The target is RNA polymerase sigma-70 factor from Bacteroidales, possibly a single domain of it.

Target sequence: MKEKHVIDDFELVNRMRKNDQHAFSTLFIKYHSDLLLYCGTFIADRNECEDIIQSIFLELWEKRTELSIDTSLRSFLLRAVRHDCYDAIKHRRIVESHIAYVLECSTATNWDVDHYVSYSELETQINTLLEQFDKKSVDVFRMSRFQSIKYDDIAREMNVSRRTVEVRVGNVLKYLRDNLKDLWPL

Starting minibinder: SEIEEIERLQKEAERLYDQLEEAIPALKEKDEVAKKKLEMFGMALNYIKMLFRENRDNAEMRKAIKEYFKLLISAIEILLEKMRAIVAAQAQ

Modelled complex:
């Protein structure tokens, strides 16, 4: 029965491509709540999350005959949500380059943070990539990014120059940037 | 009763759908996206109504259908709120 959901999704997508409104409505109802919850792990404003979810389903319906879904529909939808959430965050930060502090404070009164299951697919992907990179550079990066240890203290502990710490962190960031771009949905 | 509750939710969803349709002309440049969302919500509304009609005697389906109507009501209310804000901004 559990695997029937995957098969049912494939059939629903095929029916949707043939303009079957019931198939589309089934998919909308089936995934809406889960996607809204997932969206909430990125964006605190529930109205903004709902707008994102509505736009994703609208695009799914509008482009139903053109869509090529080569993974599960669930994975496709989750990637679409993540992509649109990241675009919204980037747009907000670009627009907020002059007022970012004020807007950050107004969204920080987010009572929903404690009610959302933290989803860290990106964090998992980062950790997987970091396991494949130079251990000494990764150690320095983890001390700085995850443990909030200042570069001077890292340099002292690792018995290297502050410059070496800076170079190692920069190399990890470049590696992550170059390897994470292939994980952007849509 | 649960059937009476679902009937109230259906009427509320229908009322909100009609309000959404009536509000679209005031949007001017942004009415195309709203019209498409109206069509999307109409499809969902018709589907949930069909599920209710065909499954009135099924307790598990009644529970699910109640939640489906609540989901649709909430989604439409959020779009209406956004549309009202856009119209208010246009009046300034």
């Amino acid at each position: 029965m559990k695997e029937k959901h995957v098969i049912d999704d494939f059939e629903l997508v095929n029916r949707m491509r043939k303009n079957d409104q019931h198939a589309f409505s089934t998919l909308f109802i089936k995934y809406h709540s889960d996607l809204l919850l997932y969206c909430g792990t990125f964006i605190a404003d529930r109205n903004e999350c709902e707008d994102i979810i509505q736009s994703i389903f609208l695009e799914l319906w509008e482009k139903r005959t053109e869509l090529s879904i080569d993974t599960s529909l669930r994975s496709f939808l989750l990637r679409a949500v993540r992509h649109d959430c990241y675009d919204a965050i980037k747009h907000r930060r670009i627009v907020e380059s002059h007022i970012a502090y004020v807007l950050e404070c107004s969204t920080a009164t987010n009572w929903d943070v404690d009610h959302y299951v933290s989803y860290s697919e990106l964090e998992t992907q980062i950790n997987t990539l970091l396991e494949q990179f130079d251990k000494k550079s990764v150690d320095v990066f983890r001390m700085s990014r995850f443990q909030s240890i200042k570069y001077d203290d890292i340099a002292r502990e690792m018995n290297v120059s502050r410059r070496t710490v800076e170079v190692r962190v920069g190399n990890v960031l470049k590696y992550l940037r170059d390897n994470l771009k292939d994980l952007w949905p849509l | 009763s649960e059937i009476e509750e679902i009937e109230r939710l259906q009427k509320e969803a229908e009322r909100l759908y009609d309000q959404l349709e009536e509000a679209i002309p005031a949007l001017k440049e942004k009415d195309e996206v709203a019209k498409k969302k109206l069509e999307m919500f109409g499809m969902a509304l018709n589907y949930i109504k069909m599920l209710f009609r065909e499954n009135r005697d099924n307790a598990e389906m009644r529970k699910a259908i109640k939640e489906y109507f609540k989901l649709l009501i909430s989604a439409i209310e959020i779009l209406l709120e956004k549309m009202r804000a856009i119209v208010a901004a246009q009046a300034q």

No experiments stand behind the structures and binding outcomes described here; all are computed predictions.

Problem: Is the binder change F41Y/E81Q predicted to gain affinity?

Solution: No, predicted affinity falls sharply. Binder F41, on helix 2, rests against target F28 and Q54, while binder E81, on helix 3, only grazes target N47. The variant cannot be reliably placed on the target. Burying a tyrosine hydroxyl may be costly, but the two changes are not tested separately. The starting design remains the baseline.

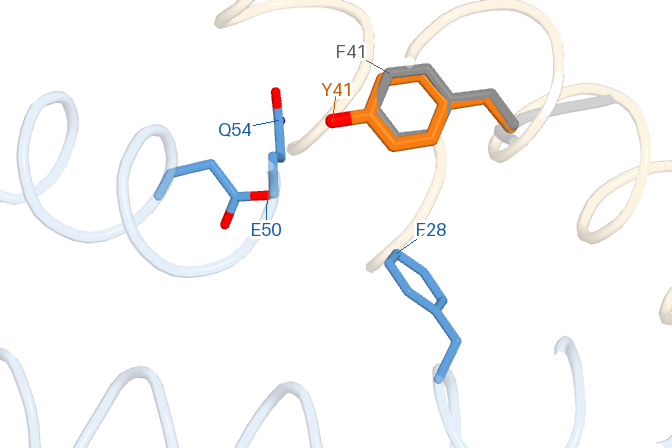
F41Y overlaid on the earlier pose near target F28, E50 and Q54, with the old side chain gray, the new one orange and target residues blue. Dashes in these pictures mark polar contacts in a single prediction; a bond that most other predictions lack is treated as absent in the text.

Problem: Could M40V weaken the modelled interaction?

Solution: Yes, it likely weakens it greatly, and is dropped. Binder M40 reaches from helix 2 to target F24, F28, Q54 and F57, a largely aromatic patch suited to a long, flexible, nonpolar side chain. No dependable bound structure emerges with valine, which is probably too short to fill that space.

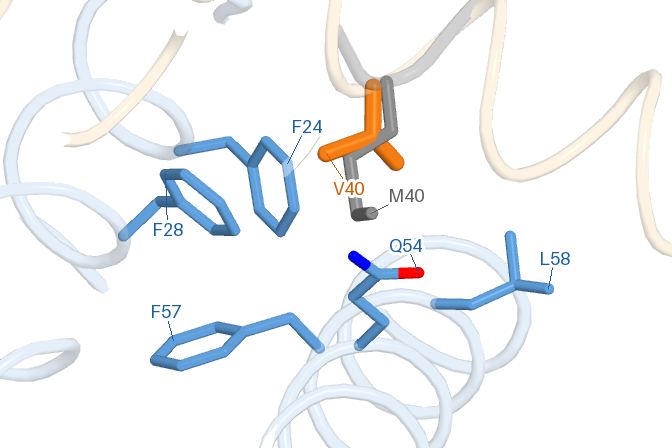
M40V overlaid on the earlier pose near target F24, F28, Q54 and F57.

Problem: Does V33Y/Y47K compromise predicted binding relative to the baseline?

Solution: Yes, severely, so neither change is kept. Binder V33 merely brushes target L58, but binder Y47 lies across target H22, S25, T26 and I29 and hydrogen-bonds to T26. The variant has no convincing placement. Losing the broad tyrosine ring is a plausible cause, though added bulk at binder position 33 may contribute.

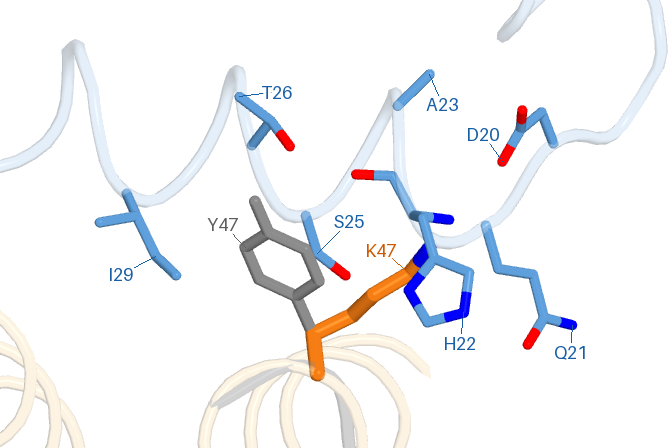
Y47K overlaid on the earlier pose near target H22, S25, T26 and I29.

Problem: Is the computed effect of L71H on affinity positive, negative, or null?

Solution: Negative, and leucine stays. Binder L71, on helix 3, leans on target H32. Histidine is more polar and differently shaped, so it may cover that ring less well, although the modelled complex is too uncertain to show this.

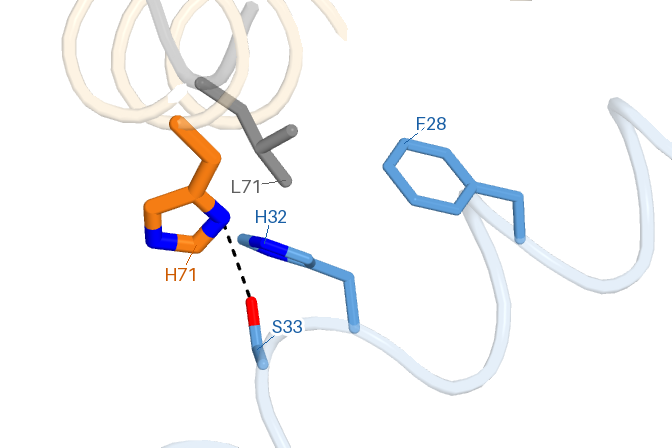
L71H with target F28, H32 and S33.

Problem: Is Y68R expected to be a gain-of-affinity change?

Solution: No, it greatly reduces predicted affinity, and the baseline holds. Binder Y68, on helix 3, sits against the hydrophobic target I29. Arginine puts a flexible, charged group where a ring was, presumably a poor match for isoleucine, and no clear binding arrangement results.

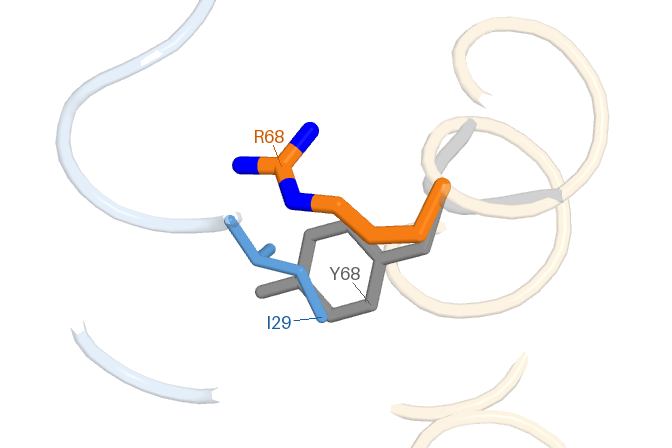
Y68R overlaid on the earlier pose beside target I29.

Problem: Could M43I/Y47W weaken the predicted interaction?

Solution: Yes, it likely weakens it by a wide margin, and both changes are discarded. Binder M43 nestles against target Q21, F24 and W61, with a backbone hydrogen bond to target S25. Branched isoleucine may lack its reach, while tryptophan enlarges binder position 47 and removes the hydroxyl available to target T26. With no trustworthy structure for the pair, neither can be singled out.

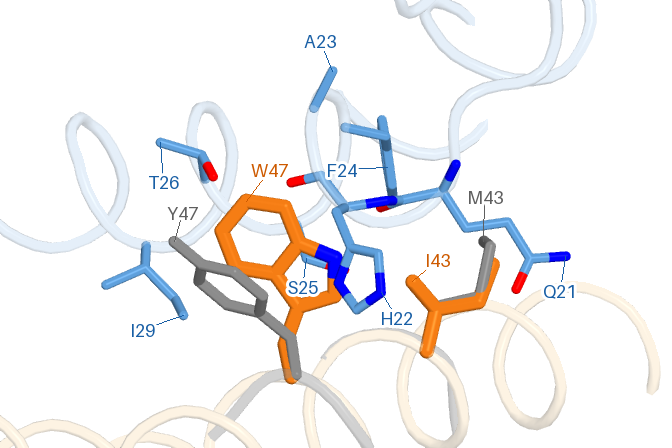
M43I/Y47W overlaid on the earlier pose near target Q21, H22, F24 and T26.

Problem: Does K11A/A64D compromise modelled binding?

Solution: No, it is a predicted improvement, and the pair enters the baseline. Binder position 11, on helix 1, makes no lasting target contact before or after. Binder A64, on helix 3, makes none either, whereas D64 just reaches target K4. Attraction between these opposite charges may help, but so faint a contact does not really explain the gain or show which change supplies it.

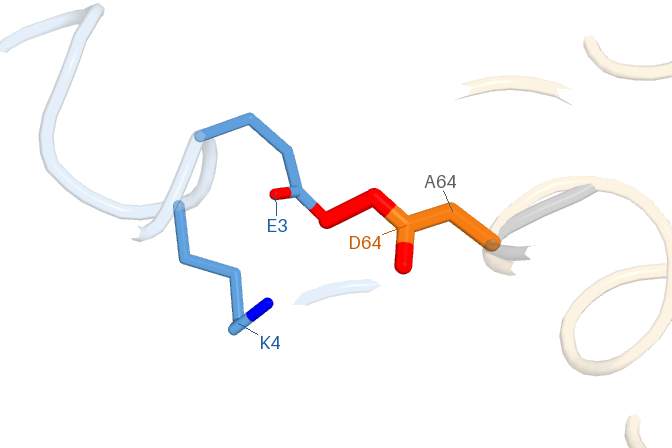
A64D near target E3 and K4, with the old binder overlaid on the new pose.

Problem: Is the predicted effect of A75L on affinity positive, negative, or null?

Solution: Strongly positive, and L75 is carried forward. Binder A75, on helix 3, offers only a backbone hydrogen bond to target Q54. Leucine trades this for side-chain contact with target F28, H32 and E50, suggesting that it fills space alanine leaves empty. Its neighbours adjust: binder A44 leaves target F28 and gains a backbone hydrogen bond to target S25, and binder I78 loses touch with target E50.

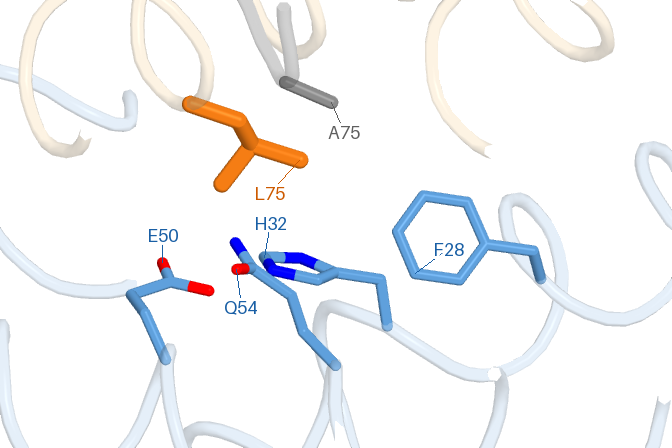
A75L with target F28, H32, E50 and Q54.

Problem: Is M40F/Y47R predicted to gain affinity?

Solution: No, predicted affinity drops steeply, and the pair is set aside. Binder M40 now touches target L58 as well as F24, F28, Q54 and F57. A rigid phenyl ring may not conform to this patch as methionine does, and arginine at binder position 47 removes the ring lying over target H22 and I29. Either could explain why the variant finds no reliable fit.

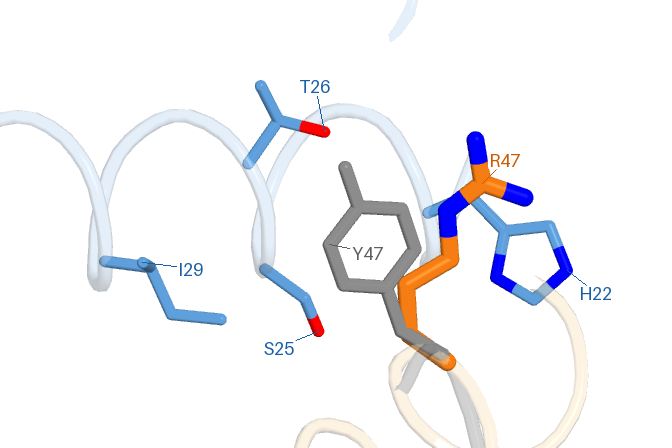
Y47R overlaid on the earlier pose near target H22, S25, T26 and I29.

Problem: Could F41R/E77Q weaken the computed interaction?

Solution: Yes, it likely weakens it greatly, leaving the baseline as it is. Binder F41 rests on target Q54 at this stage, and binder E77 has no consistent target partner. The variant's placement is unresolved. A charge at position 41 is the likelier culprit, and the first round also fits a preference for a nonpolar ring, though neither round isolates this position.

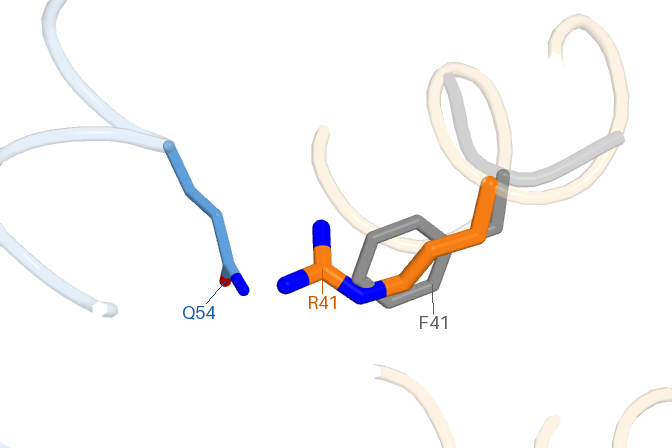
F41R overlaid on the earlier pose beside target Q54.

Problem: Does Y47L compromise predicted binding?

Solution: Yes, heavily, so tyrosine is retained. Binder L47 still meets target H22, S25 and T26, but the hydrogen bond to T26 and the contact with I29 disappear. Binder M40 also loses target F57. This lone change suggests that hydrophobicity is not enough: tyrosine's shape and hydroxyl appear to matter, consistent with the losses in rounds carrying lysine, tryptophan or arginine here.

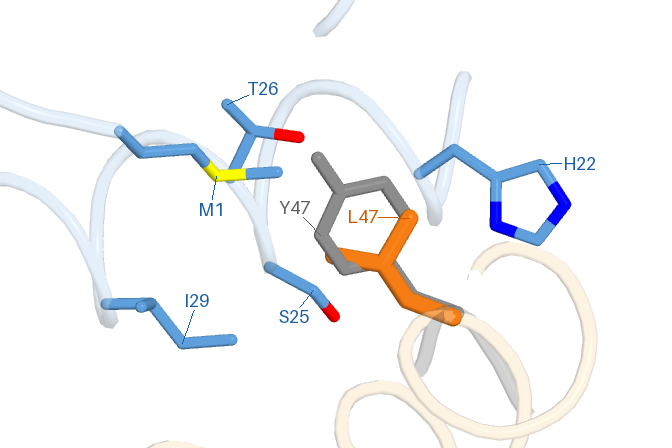
Y47L with target H22, S25, T26 and I29.

Problem: Is the modelled effect of I78M/K82R on affinity positive, negative, or null?

Solution: Positive, and both helix 3 changes join the baseline. Binder I78 touches only target N47, whereas the longer M78 extends along target R46, N47 and E50, probably against the carbon portions of these polar side chains. Binder R82 keeps lysine's salt bridge to target D51 and adds contact with N47. This round alone cannot divide the credit.

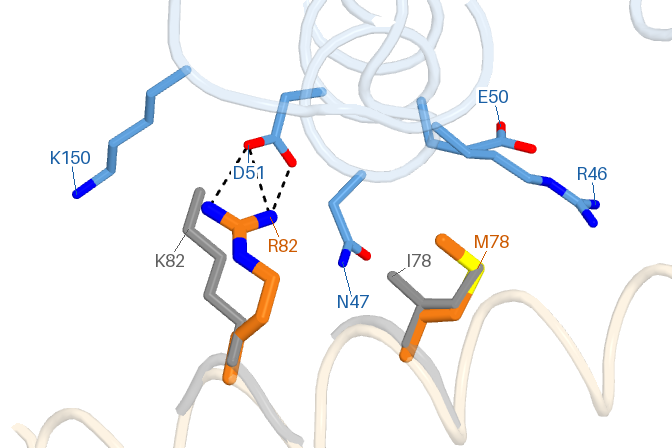
I78M/K82R with target R46, N47, E50 and D51.

Problem: Is M78I computed to be a gain-of-affinity change?

Solution: No, it sharply reduces predicted affinity, and M78 stays. Returning to isoleucine gives up target R46 and E50, leaving only N47. Because binder R82 is still present, this round isolates methionine's contribution, which likely comes from its unbranched reach.

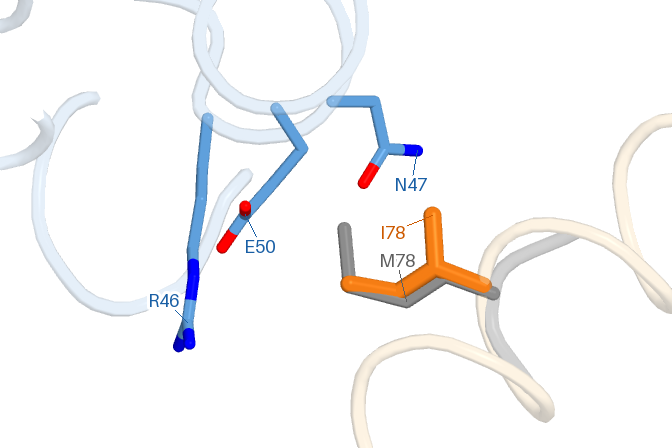
M78I with target R46, N47 and E50.

Problem: Could R82K/V87I weaken the modelled interaction?

Solution: Unlikely; it is predicted to stay similar, and the baseline keeps R82 and V87. Binder K82 loses contact with target N47 but preserves the salt bridge to D51, while binder position 87 has no regular target contact in either form. Positive charge at position 82 therefore seems more relevant than which residue provides it.

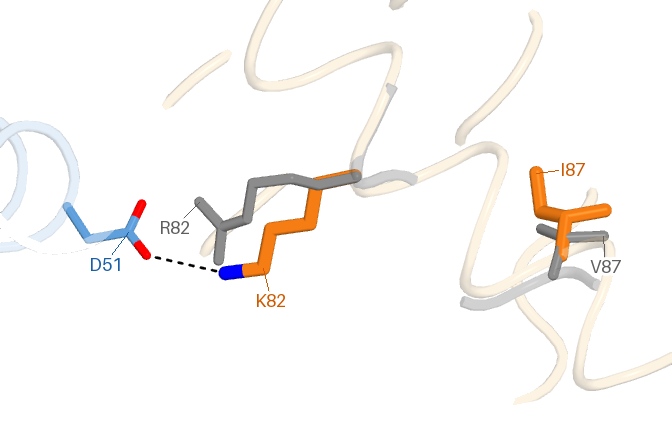
R82K/V87I with target D51, the old binder overlaid on the new pose.

Problem: Does L75F/M78Y compromise expected binding?

Solution: Yes, severely, and neither is adopted. In the current baseline, binder L75 fits against target F28 and E50, and binder M78 follows target R46, N47 and E50. Aromatic rings on adjacent helical turns may overcrowd this surface, but the variant yields no credible complex in which to check.

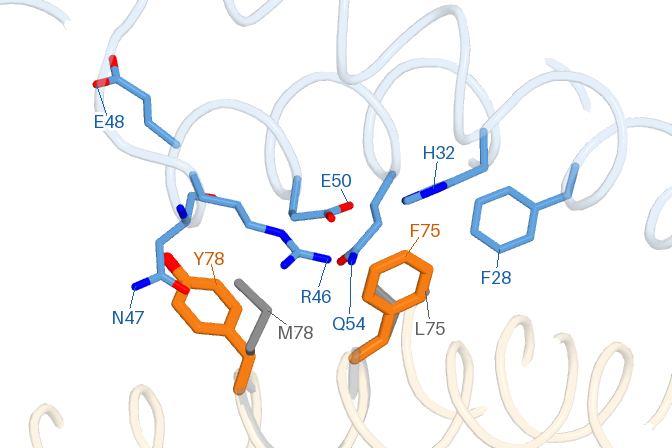
L75F/M78Y overlaid on the earlier pose near target F28, R46, N47 and E50.

Problem: Is the predicted effect of Y68F on affinity positive, negative, or null?

Solution: Negative, so Y68 remains. Both binder rings lie against target I29, and the contacts do not explain the loss. Since only the hydroxyl is removed, it appears to contribute; with the larger loss for arginine, this suggests that the whole tyrosine is preferred.

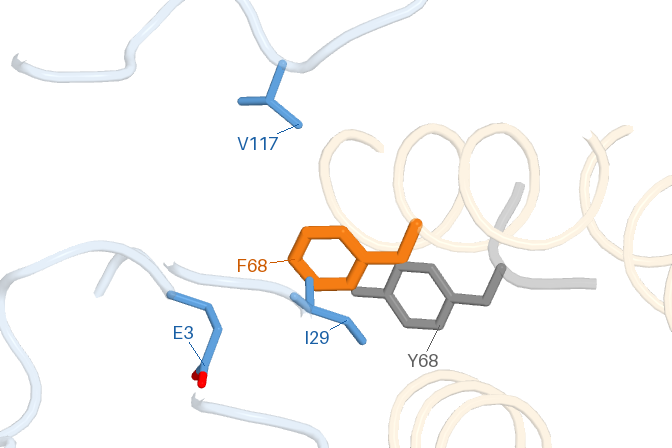
Y68F with target E3, I29 and V117.

Problem: Is A44S/L75Y expected to gain affinity?

Solution: No, predicted affinity is much lower, and the baseline stands. Binder A44 has a backbone hydrogen bond to target S25, which needs no serine hydroxyl, and binder L75 meets target F28 and E50. The variant cannot be positioned with confidence. Tyrosine may be too bulky at position 75, as phenylalanine may be, but each arrives with a second change.

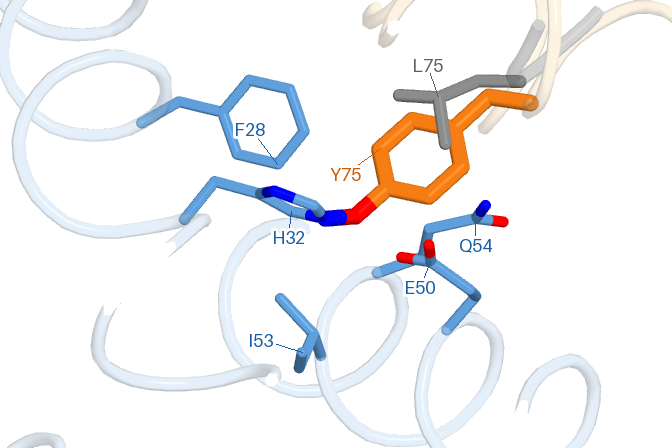
L75Y with target F28, H32, E50 and Q54.

The best design overall carries K11A/A64D/A75L/I78M/K82R. Its interface is modelled with confidence, and it is predicted to bind far better than the starting design.

Final sequence: SEIEEIERLQAEAERLYDQLEEAIPALKEKDEVAKKKLEMFGMALNYIKMLFRENRDNAEMRKDIKEYFKLLISLIEMLLERMRAIVAAQAQ

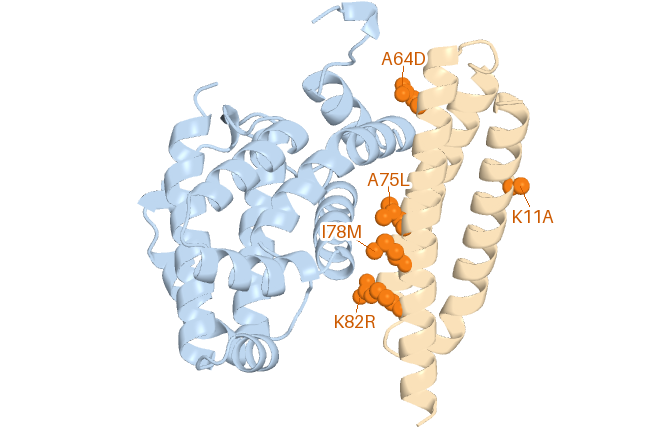
The final complex, with the target pale blue, the binder pale orange and side chains that differ from the start as orange spheres.

Against this target, the predictions favor a binder whose helices 2 and 3 cover the hydrophobic surface around target F24, F28 and I29. On binder helix 2, they favor flexible methionine at 40 and tyrosine at 47, which hydrogen-bonds to target T26. Binder F41, M43 and A44 also seem worth keeping, though they are changed only in pairs. Binder K36 and K37 form salt bridges with target E62 and D51, respectively, but are never varied.

On binder helix 3, the predictions favor tyrosine at 68, leucine at 71 and 75, methionine at 78, and either arginine or lysine at 82 facing target D51. The clearest predicted gains come from nonaromatic, nonpolar side chains that reach more of the target, at 75 and 78. The predictions argue against shortening the methionines at 40 and 78, replacing the tyrosines at 47 and 68, or putting polar groups in place of the side chains at 41 and 71, and, less certainly, against aromatic rings at 40, 75 or 78.